The target was a YdhG-like domain-containing protein from Actinomycetes.

Target sequence: MPQKKTDATATALAKIAEWKDPYREIGERIHRVILDAVPELAPKMYYGAPGYAIGGQPPVLIFFRLDDDTFSLGLTEKAHHEVEEGSPHRLMQAAWVLTGIDDATEARIAEIVRRAVR

Starting nanobody, numbered sequentially along the chain: QVQLQESGGGLVQPGGSLRLSCSASGSTLSGNLMGWYRQALGKQRELVANINFLGITNYIDSVKGRFTISRDNAKNMVYLQMNSLKPEDTAVYFCNALLYEDEDSVEGHQYWGQGTQVTVSS

Here is the predicted structure of the unmutated complex.
């Protein structure tokens, strides 16, 4: 039972380990940010990328991937999507390209993840 | 099974434009990375542009500002609009797709088209 969750975690970490720096470090930090922000999430692969789902069971809500040198974080259509409070527009952001990782970026990702699972 | 078919190549004068099209059929395309590569005579095949399933694009420096990749997910099509063509752009252009059989697949499979010749010559 715990072995399936451990296998999915190992698979996600192995994928991240394939990436060259700085993308490997970015992936490792985001993995931790996601799980710390919403402990109910667990890894589940999403079209070859690390994904995250409640209890590790479909649907996948959040994922990140490296395509060549483009690192992106995305929400699936199954995530909770809402316009940010106070926004003067009706745009809902569901994808981000990352050029690096720092504490401010991690904090923003945690906010995104918490909102996505509501 | 998955098949990629390119079209739109041809002979054009320097400064001209061409639009390449690639149709994909056979399998689900959710989560796909699609792109264009080119191979000039005597050279290695090189990436030109790709576009992931979120619509995020990437280009090599020599084509930035001149080439635009786009996709139409409803039709399983990817396009390469090539403007301001130069003799250095002469090559066989190949469509490429990285496709995953299932949502939880760990590895994808690379698929290639047959190629379409683009020749930029006076």
């Amino acid at each position: 039972m715990p072995q399936k969750k451990t296998d999915a975690t190992a698979t996600a970490l192995a994928k991240i380990a394939e990436w060259k720096d700085p993308y490997r470090e970015i992936g490792e930090r985001i993995h931790r940010v996601i799980l710390d922000a919403v402990p109910e999430l667990a890894p589940k692969m999403y079209y070859g990328a690390p994904g995250y789902a409640i209890g590790g069971q479909p649907p996948v809500l959040i994922f990140f991937r490296l395509d060549d040198d483009t690192f992106s974080l995305g929400l699936t259509e199954k995530a909770h999507h809402e316009v940010e409070e106070g926004s003067p527009h009706r745009l809902m952001q569901a994808a981000w390209v990352l050029t690096g990782i720092d504490d401010a970026t991690e904090a923003r990702i945690a906010e995104i993840v918490r909102r996505a699972v509501r | 099974q998955v098949q990629l078919q390119e079209s739109g190549g041809g002979l054009v004068q320097p400064g001209g434009s061409l639009r390449l099209s690639c149709s994909a059929s056979g399998s689900t395309l959710s989560g796909n990375l699609m792109g264009w590569y080119r191979q000039a005579l005597g050279k290695q095949r090189e990436l030109v542009a790709n576009i992931n399933f979120l619509g995020i694009t990437n280009y090599i420096d020599s084509v930035k500002g001149r080439f635009t990749i786009s996709r139409d997910n409803a039709k399983n099509m990817v396009y390469l609009q090539m403007n301001s063509l130069k003799p250095e752009d002469t090559a066989v252009y190949f469509c490429n797709a990285l496709l995953y059989e299932d949502e939880d697949s760990v590895e994808g499979h690379q698929y290639w088209g047959q190629g379409t010749q683009v020749t930029v010559s006076s």

All structures and binding outcomes described here were computed, and none was measured experimentally.

The first round made the edits L33N/Y100T in the binder, where L33 in CDR1 rested against target D67 and Y100 in CDR3 against target Y47 and G48. In this binder, the pair was predicted to reduce binding greatly. The variant could not be placed reliably on the target, perhaps because threonine cannot replace a broad aromatic ring. The starting sequence was retained.

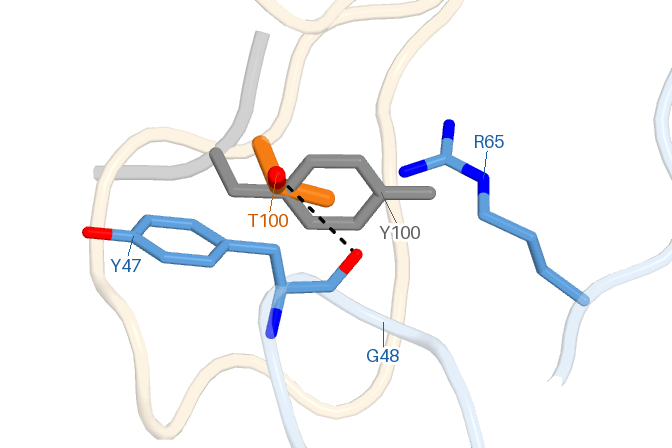
Y100T beside target Y47, G48 and R65, with the old side chain in gray, the new one in orange and target residues in blue. In every panel, a dashed line is a polar contact in that particular model; the text follows the consensus of the predictions, so the two can differ.

Round two tested S105Q/V106T in CDR3. S105 shared a backbone hydrogen bond with target G48, while V106 lay against target T11 and bonded through its backbone to target K15. In the model, the edits appeared to leave the nanobody worse at binding, and both were dropped. Q105 kept its bond, but T106 only grazed the target, suggesting a looser fit against the helix.

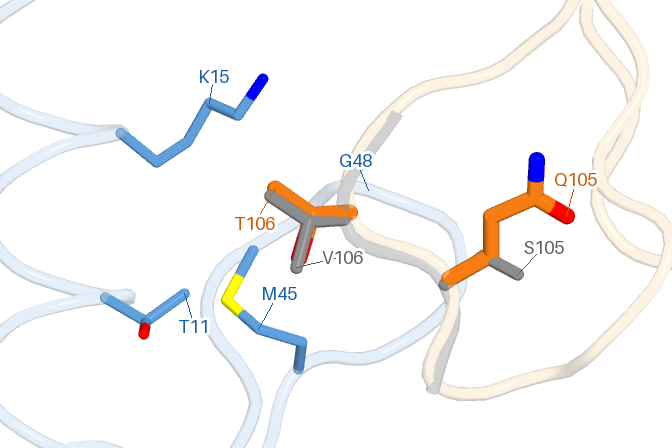
S105Q/V106T near target T11, K15, M45 and G48.

Round three combined L33N/V106T, altering the residues against target D67 and T11. Predicted binding was reduced, and the pair was set aside. N33 hydrogen-bonded to target D67, and T106 met target T11 but lacked the bond to K15. Since L33N allowed a defined complex here, Y100T may have been the more disruptive edit in round one.

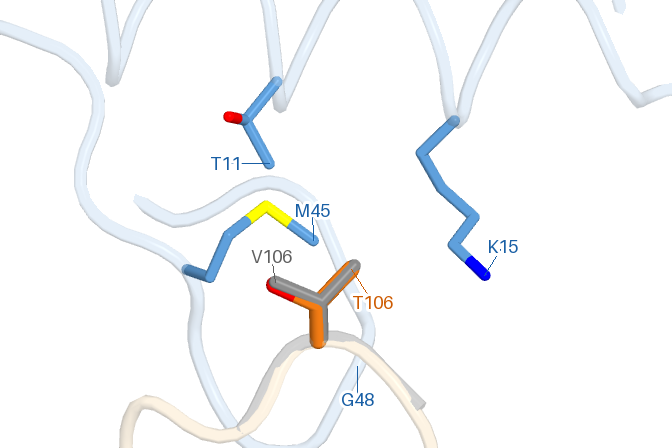
V106T among target T11, K15, M45 and G48.

Round four introduced F53E/N58K in CDR2, where F53 lay against target F63 and R65, and N58 only brushed target T70. Given these edits, the model expected improved binding, and the variant became the best design so far. K58 formed a salt bridge with target D69, E53 still touched target F63, and binder L54 gained contact with target G74. Lysine plausibly suited the acidic loop, although its effect was not isolated.

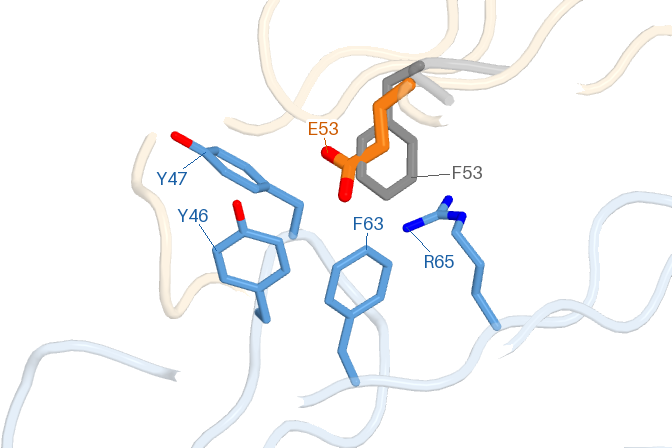
F53E with target Y46, Y47, F63 and R65.

In round five, N52D/I56M replaced an asparagine hydrogen-bonded to target D67 and S72 and an isoleucine resting on target V97. The model estimated that binding was greatly diminished, and neither edit was kept. M56 still reached V97, but D52 put a negative charge beside D67. Although binder E53 gained a salt bridge to target R65, binder L33, L54 and K58 all lost contacts, consistent with repulsion unsettling the wider patch.

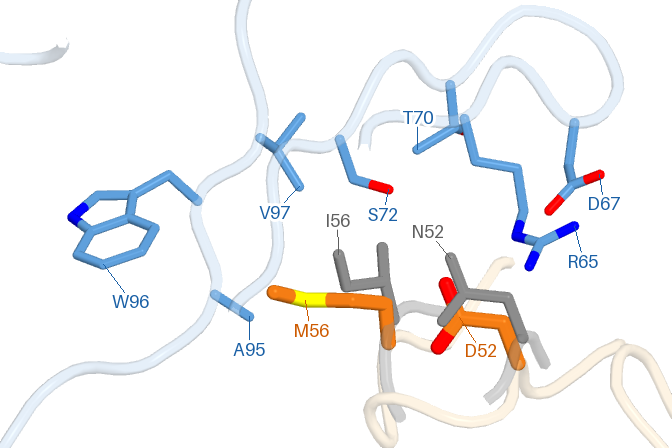
N52D/I56M near target D67, T70, S72 and V97.

Round six applied L33H/K58R to the leucine against target D67 and the lysine paired with target D69. Predicted engagement of the target waned, so the round-four design stood. H33 still touched D67, but R58 lost the salt bridge. Positive charge alone was apparently insufficient, and the shape of the side chain may also have mattered.

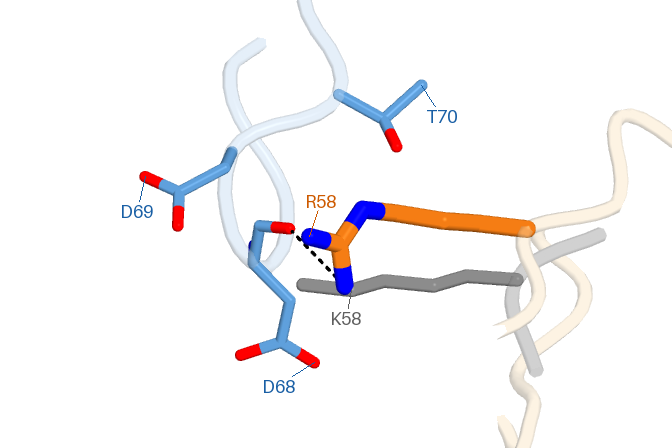
K58R beside target D68, D69 and T70.

Round seven tested E103F/V106H. E103 lay along target Y46 and Y47, with a backbone bond to the latter, and V106 contacted target T11 and K15. The pair sharply reduced predicted binding and was discarded. F103 kept its backbone bond and touched target K44, Y47 and P58, while H106 met target T11 and M45. The added packing perhaps failed to offset the lost contact with Y46 and bond to K15.

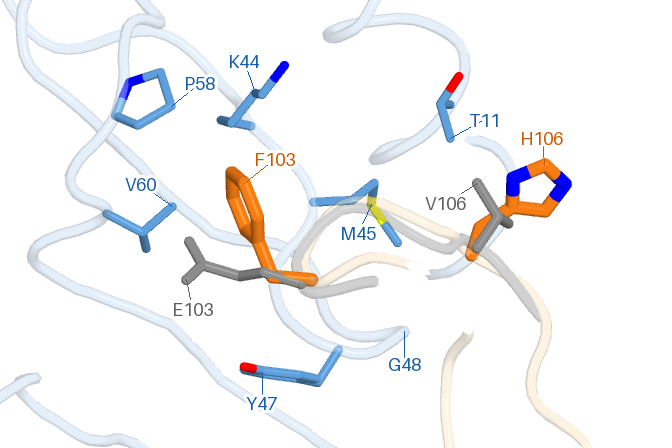
E103F/V106H with target T11, K44, M45, Y47 and P58.

In round eight, E103W/D104T changed the same glutamate and the aspartate that formed a salt bridge with target K44. The modelled variant appeared worse at binding and was not retained. W103 preserved the backbone bond and spread over target K44, Y46, Y47 and P58, but T104 scarcely reached the target. A larger contact surface may not have compensated for the missing charge pair.

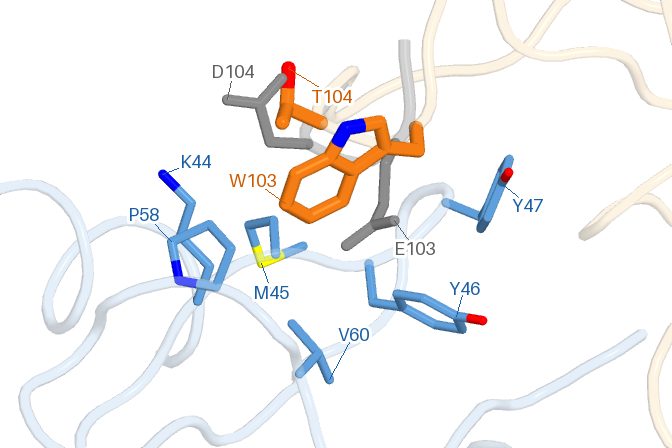
E103W/D104T near target K44, Y46, Y47 and P58.

Round nine made L33Q/V106A, again at the residues lying against target D67 and T11. Computed binding after these edits was much reduced, and they were dropped. Q33 remained against D67, and A106 kept the backbone bond to target K15 but lost T11, probably because alanine was too short to reach it.

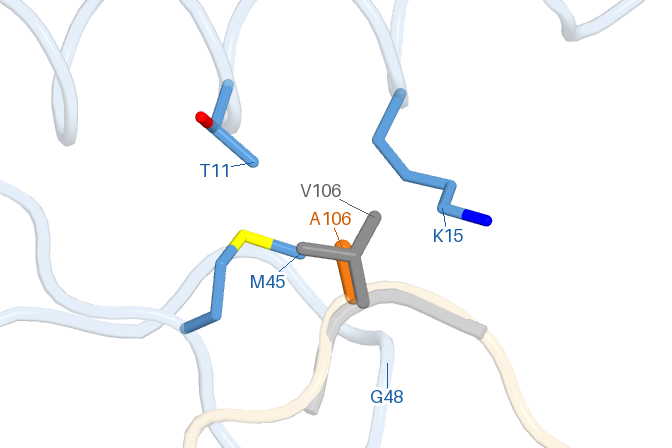
V106A beside target T11, K15, M45 and G48.

Round ten introduced L54V/S105P, where L54 nestled against target F63, G74 and A95 and S105 bonded to the backbone of target G48. The model expected greatly diminished binding, and neither edit was carried forward. No dependable complex emerged. Proline lacks an amide hydrogen and constrains the chain, so it may have broken the backbone pairing, though the shorter valine could also have contributed.

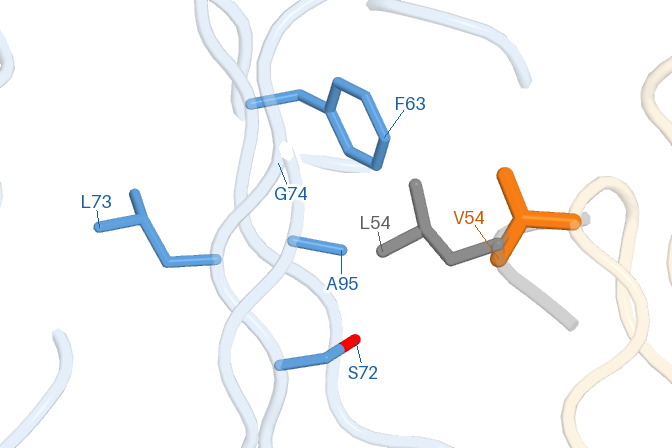
L54V with target F63, S72, G74 and A95.

In round eleven, N52D/D104K altered the hydrogen-bonding partner of target D67 and S72 and the salt-bridge partner of target K44. The model estimated a large loss of binding, and the pair was rejected. The variant's placement was too uncertain to assign contacts, but each edit would be expected to bring like charges together.

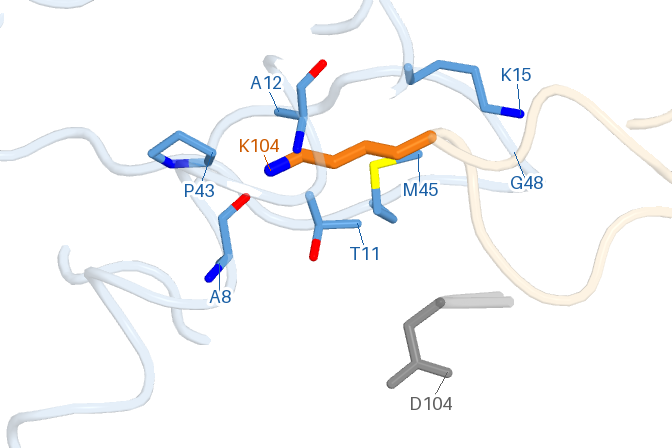
D104K, overlaid on the earlier design's pose, near target T11, K15, P43 and M45.

Round twelve tested L33E/S105T at the contacts with target D67 and G48. Predicted engagement fell steeply, leaving the best design so far unchanged. T105 kept its backbone bond, but binder V106 lost its bond to target K15, and E33 pressed an acid against D67. Both repulsion and a shift in CDR3 were plausible causes.

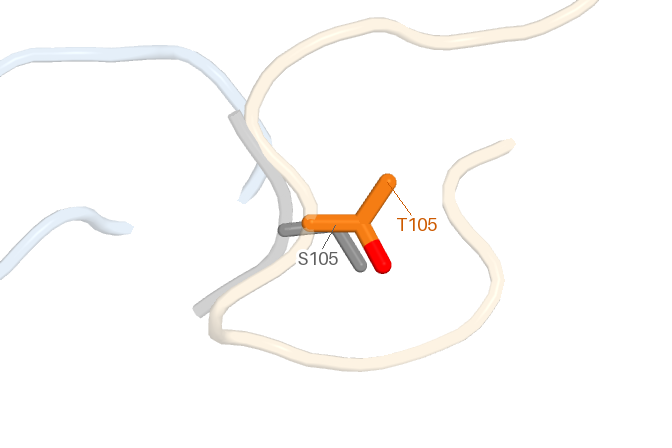
S105T, with no target residue close enough to be drawn.

Round thirteen applied E53K/E103H to the glutamates lying against target F63 and against target Y46 and Y47, respectively. In this binder, the edits were predicted to reduce binding severely, and they were discarded. With no reliable complex, contacts could not explain the result, although a lysine near target R65 might have been repelled.

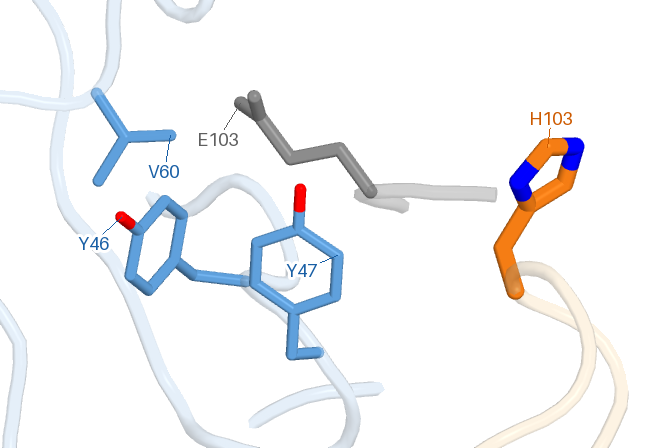
E103H, overlaid on the earlier design's pose, with target Y46, Y47 and V60.

In round fourteen, G31S/K58Y replaced a CDR1 glycine that just reached target Y47 and the lysine paired with target D69. In the model, this appeared to leave a poorer binder, which was not kept. S31 settled against Y47 and binder E53 gained a salt bridge to target R65, but Y58 only skimmed the acidic loop. As in round six, losing the lysine's salt bridge was a likely cost.

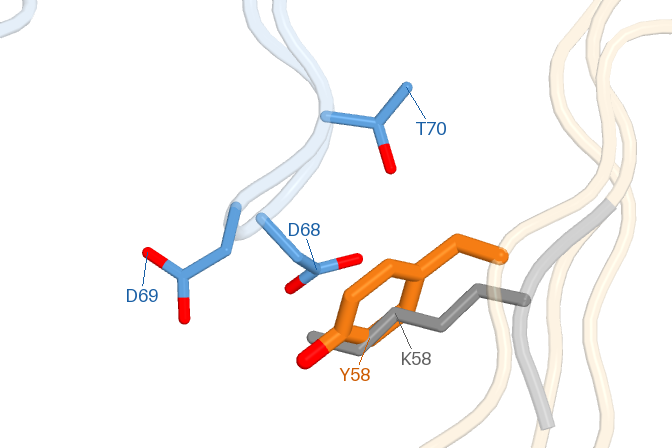
K58Y beside target D68, D69 and T70.

Round fifteen made E53M/V106T, where E53 touched target F63 and V106 contacted target T11 and K15. Predicted binding was improved, and this became the best design so far. M53 lay against target Y46, Y47, F63 and R65, binder N52 added packing against target D67, and T106 kept the bond to K15. Because V106T had appeared in two losing pairs, the likelier source of the gain was flexible, nonpolar methionine fitting the aromatic patch.

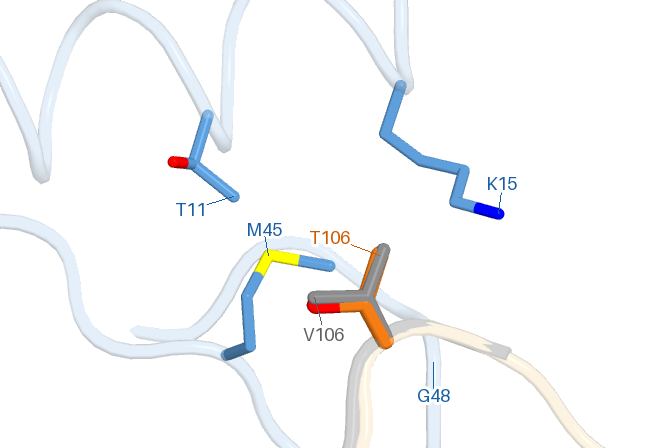
V106T near target T11, K15, M45 and G48.

Round sixteen introduced G31H/N32A in CDR1, where G31 made glancing contact with target Y47 and N32 had no consistent partner. Given these edits, the model expected stronger binding, and both were carried into the best design so far. H31 rested against Y47, while A32 made no lasting contact. The histidine ring probably supplied packing that glycine could not, though alanine may have influenced the loop's shape.

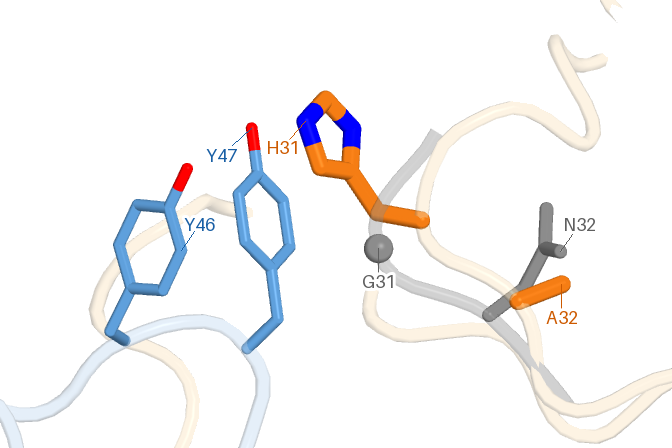
G31H/N32A with target Y46 and Y47.

In round seventeen, A32S/E107D changed that alanine and a CDR3 glutamate that paired with target K15 while lying near target E18. The model estimated that binding was essentially unchanged, so the round-sixteen design stood. S32 found no steady partner, and binder Y100 gained a hydrogen bond to target R65. D107 kept both the salt bridge and the nearby like charge, suggesting that either acid could serve.

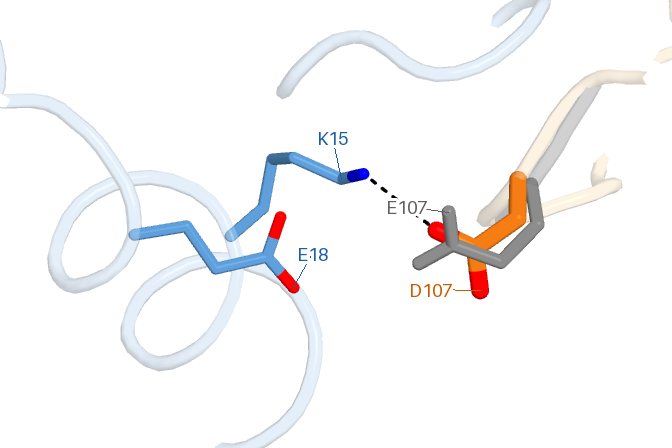
E107D beside target K15 and E18.

Round eighteen tested L54F/D104F, replacing the leucine on target F63, G74 and A95 and the aspartate paired with target K44. Modelled engagement waned, and the edits were dropped. F54 exchanged G74 for target S72, and F104 touched target K44 and P58 without a salt bridge. Binder H31 and N50 gained hydrogen bonds, but binder N52 lost its bond to S72 and M53 lost target Y46. Crowding in CDR2, the missing charge or both may have been responsible.

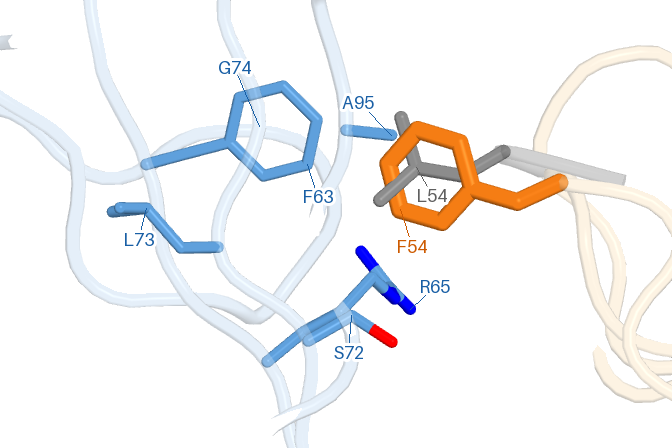
L54F among target F63, S72, G74 and A95.

Round nineteen applied N52Y/T106I, where N52 bonded to target D67 and S72, and T106 touched target M45 and bonded to target K15. The pair reduced predicted binding and was not retained. I106 kept the backbone bond and met target T11. Y52 lay against D67 and bonded instead to target D68, while binder K58 lost its salt bridge to D68 and bonded to target T70. The bulky tyrosine may have displaced the lysine.

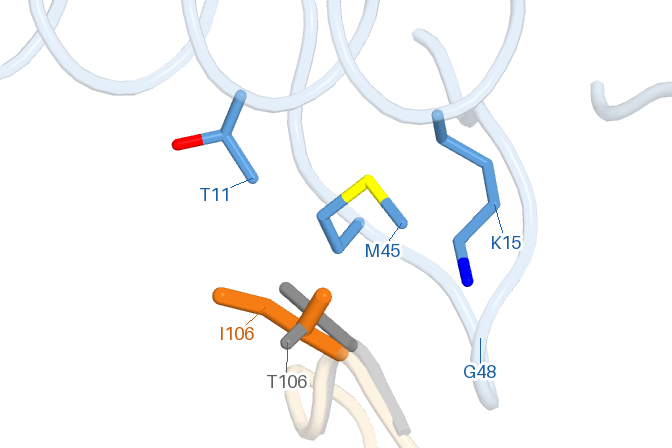
T106I with target T11, K15, M45 and G48.

The best design overall was that of round sixteen, carrying G31H/N32A/F53M/N58K/V106T. It was predicted to bind far better than the starting nanobody, with a confidently modelled interface.

Final sequence: QVQLQESGGGLVQPGGSLRLSCSASGSTLSHALMGWYRQALGKQRELVANINMLGITKYIDSVKGRFTISRDNAKNMVYLQMNSLKPEDTAVYFCNALLYEDEDSTEGHQYWGQGTQVTVSS

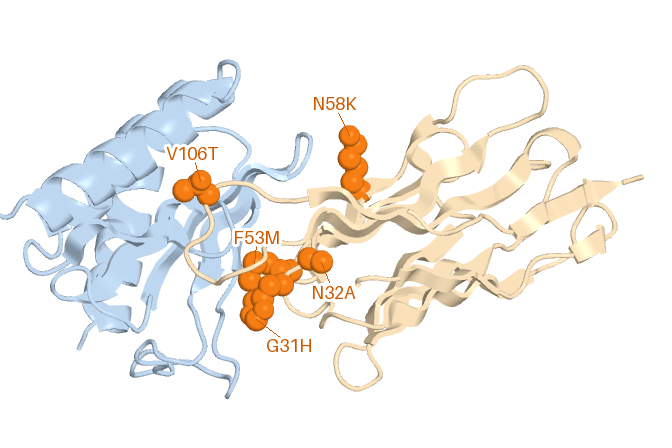
The final complex, with the target in pale blue, the binder in pale orange and side chains that differ from the start as orange spheres.

Because the edits came in pairs, preferences at single positions remained inferences. Around the target's acidic D67, D68 and D69, the predictions favored a binder with lysine at 58 for salt bridges, a neutral asparagine at 52 for hydrogen bonds, and leucine at 33. Over target Y46, Y47 and F63, they favored ring-bearing or nonpolar side chains, supplied by binder H31, M53, L54 and Y100, with I56 covering target V97 nearby. In CDR3, they favored backbone pairing of E103 and S105 with target Y47 and G48, acids at 104 and 107 facing target K44 and K15, and a compact, branched threonine or valine at 106. The binder features they argued against were acids at 33 or 52, lysine at 53, proline at 105, loss of Y100 or of the acid at 104, and aromatic replacements at 52, 54, 58 or 103, even where these added contacts.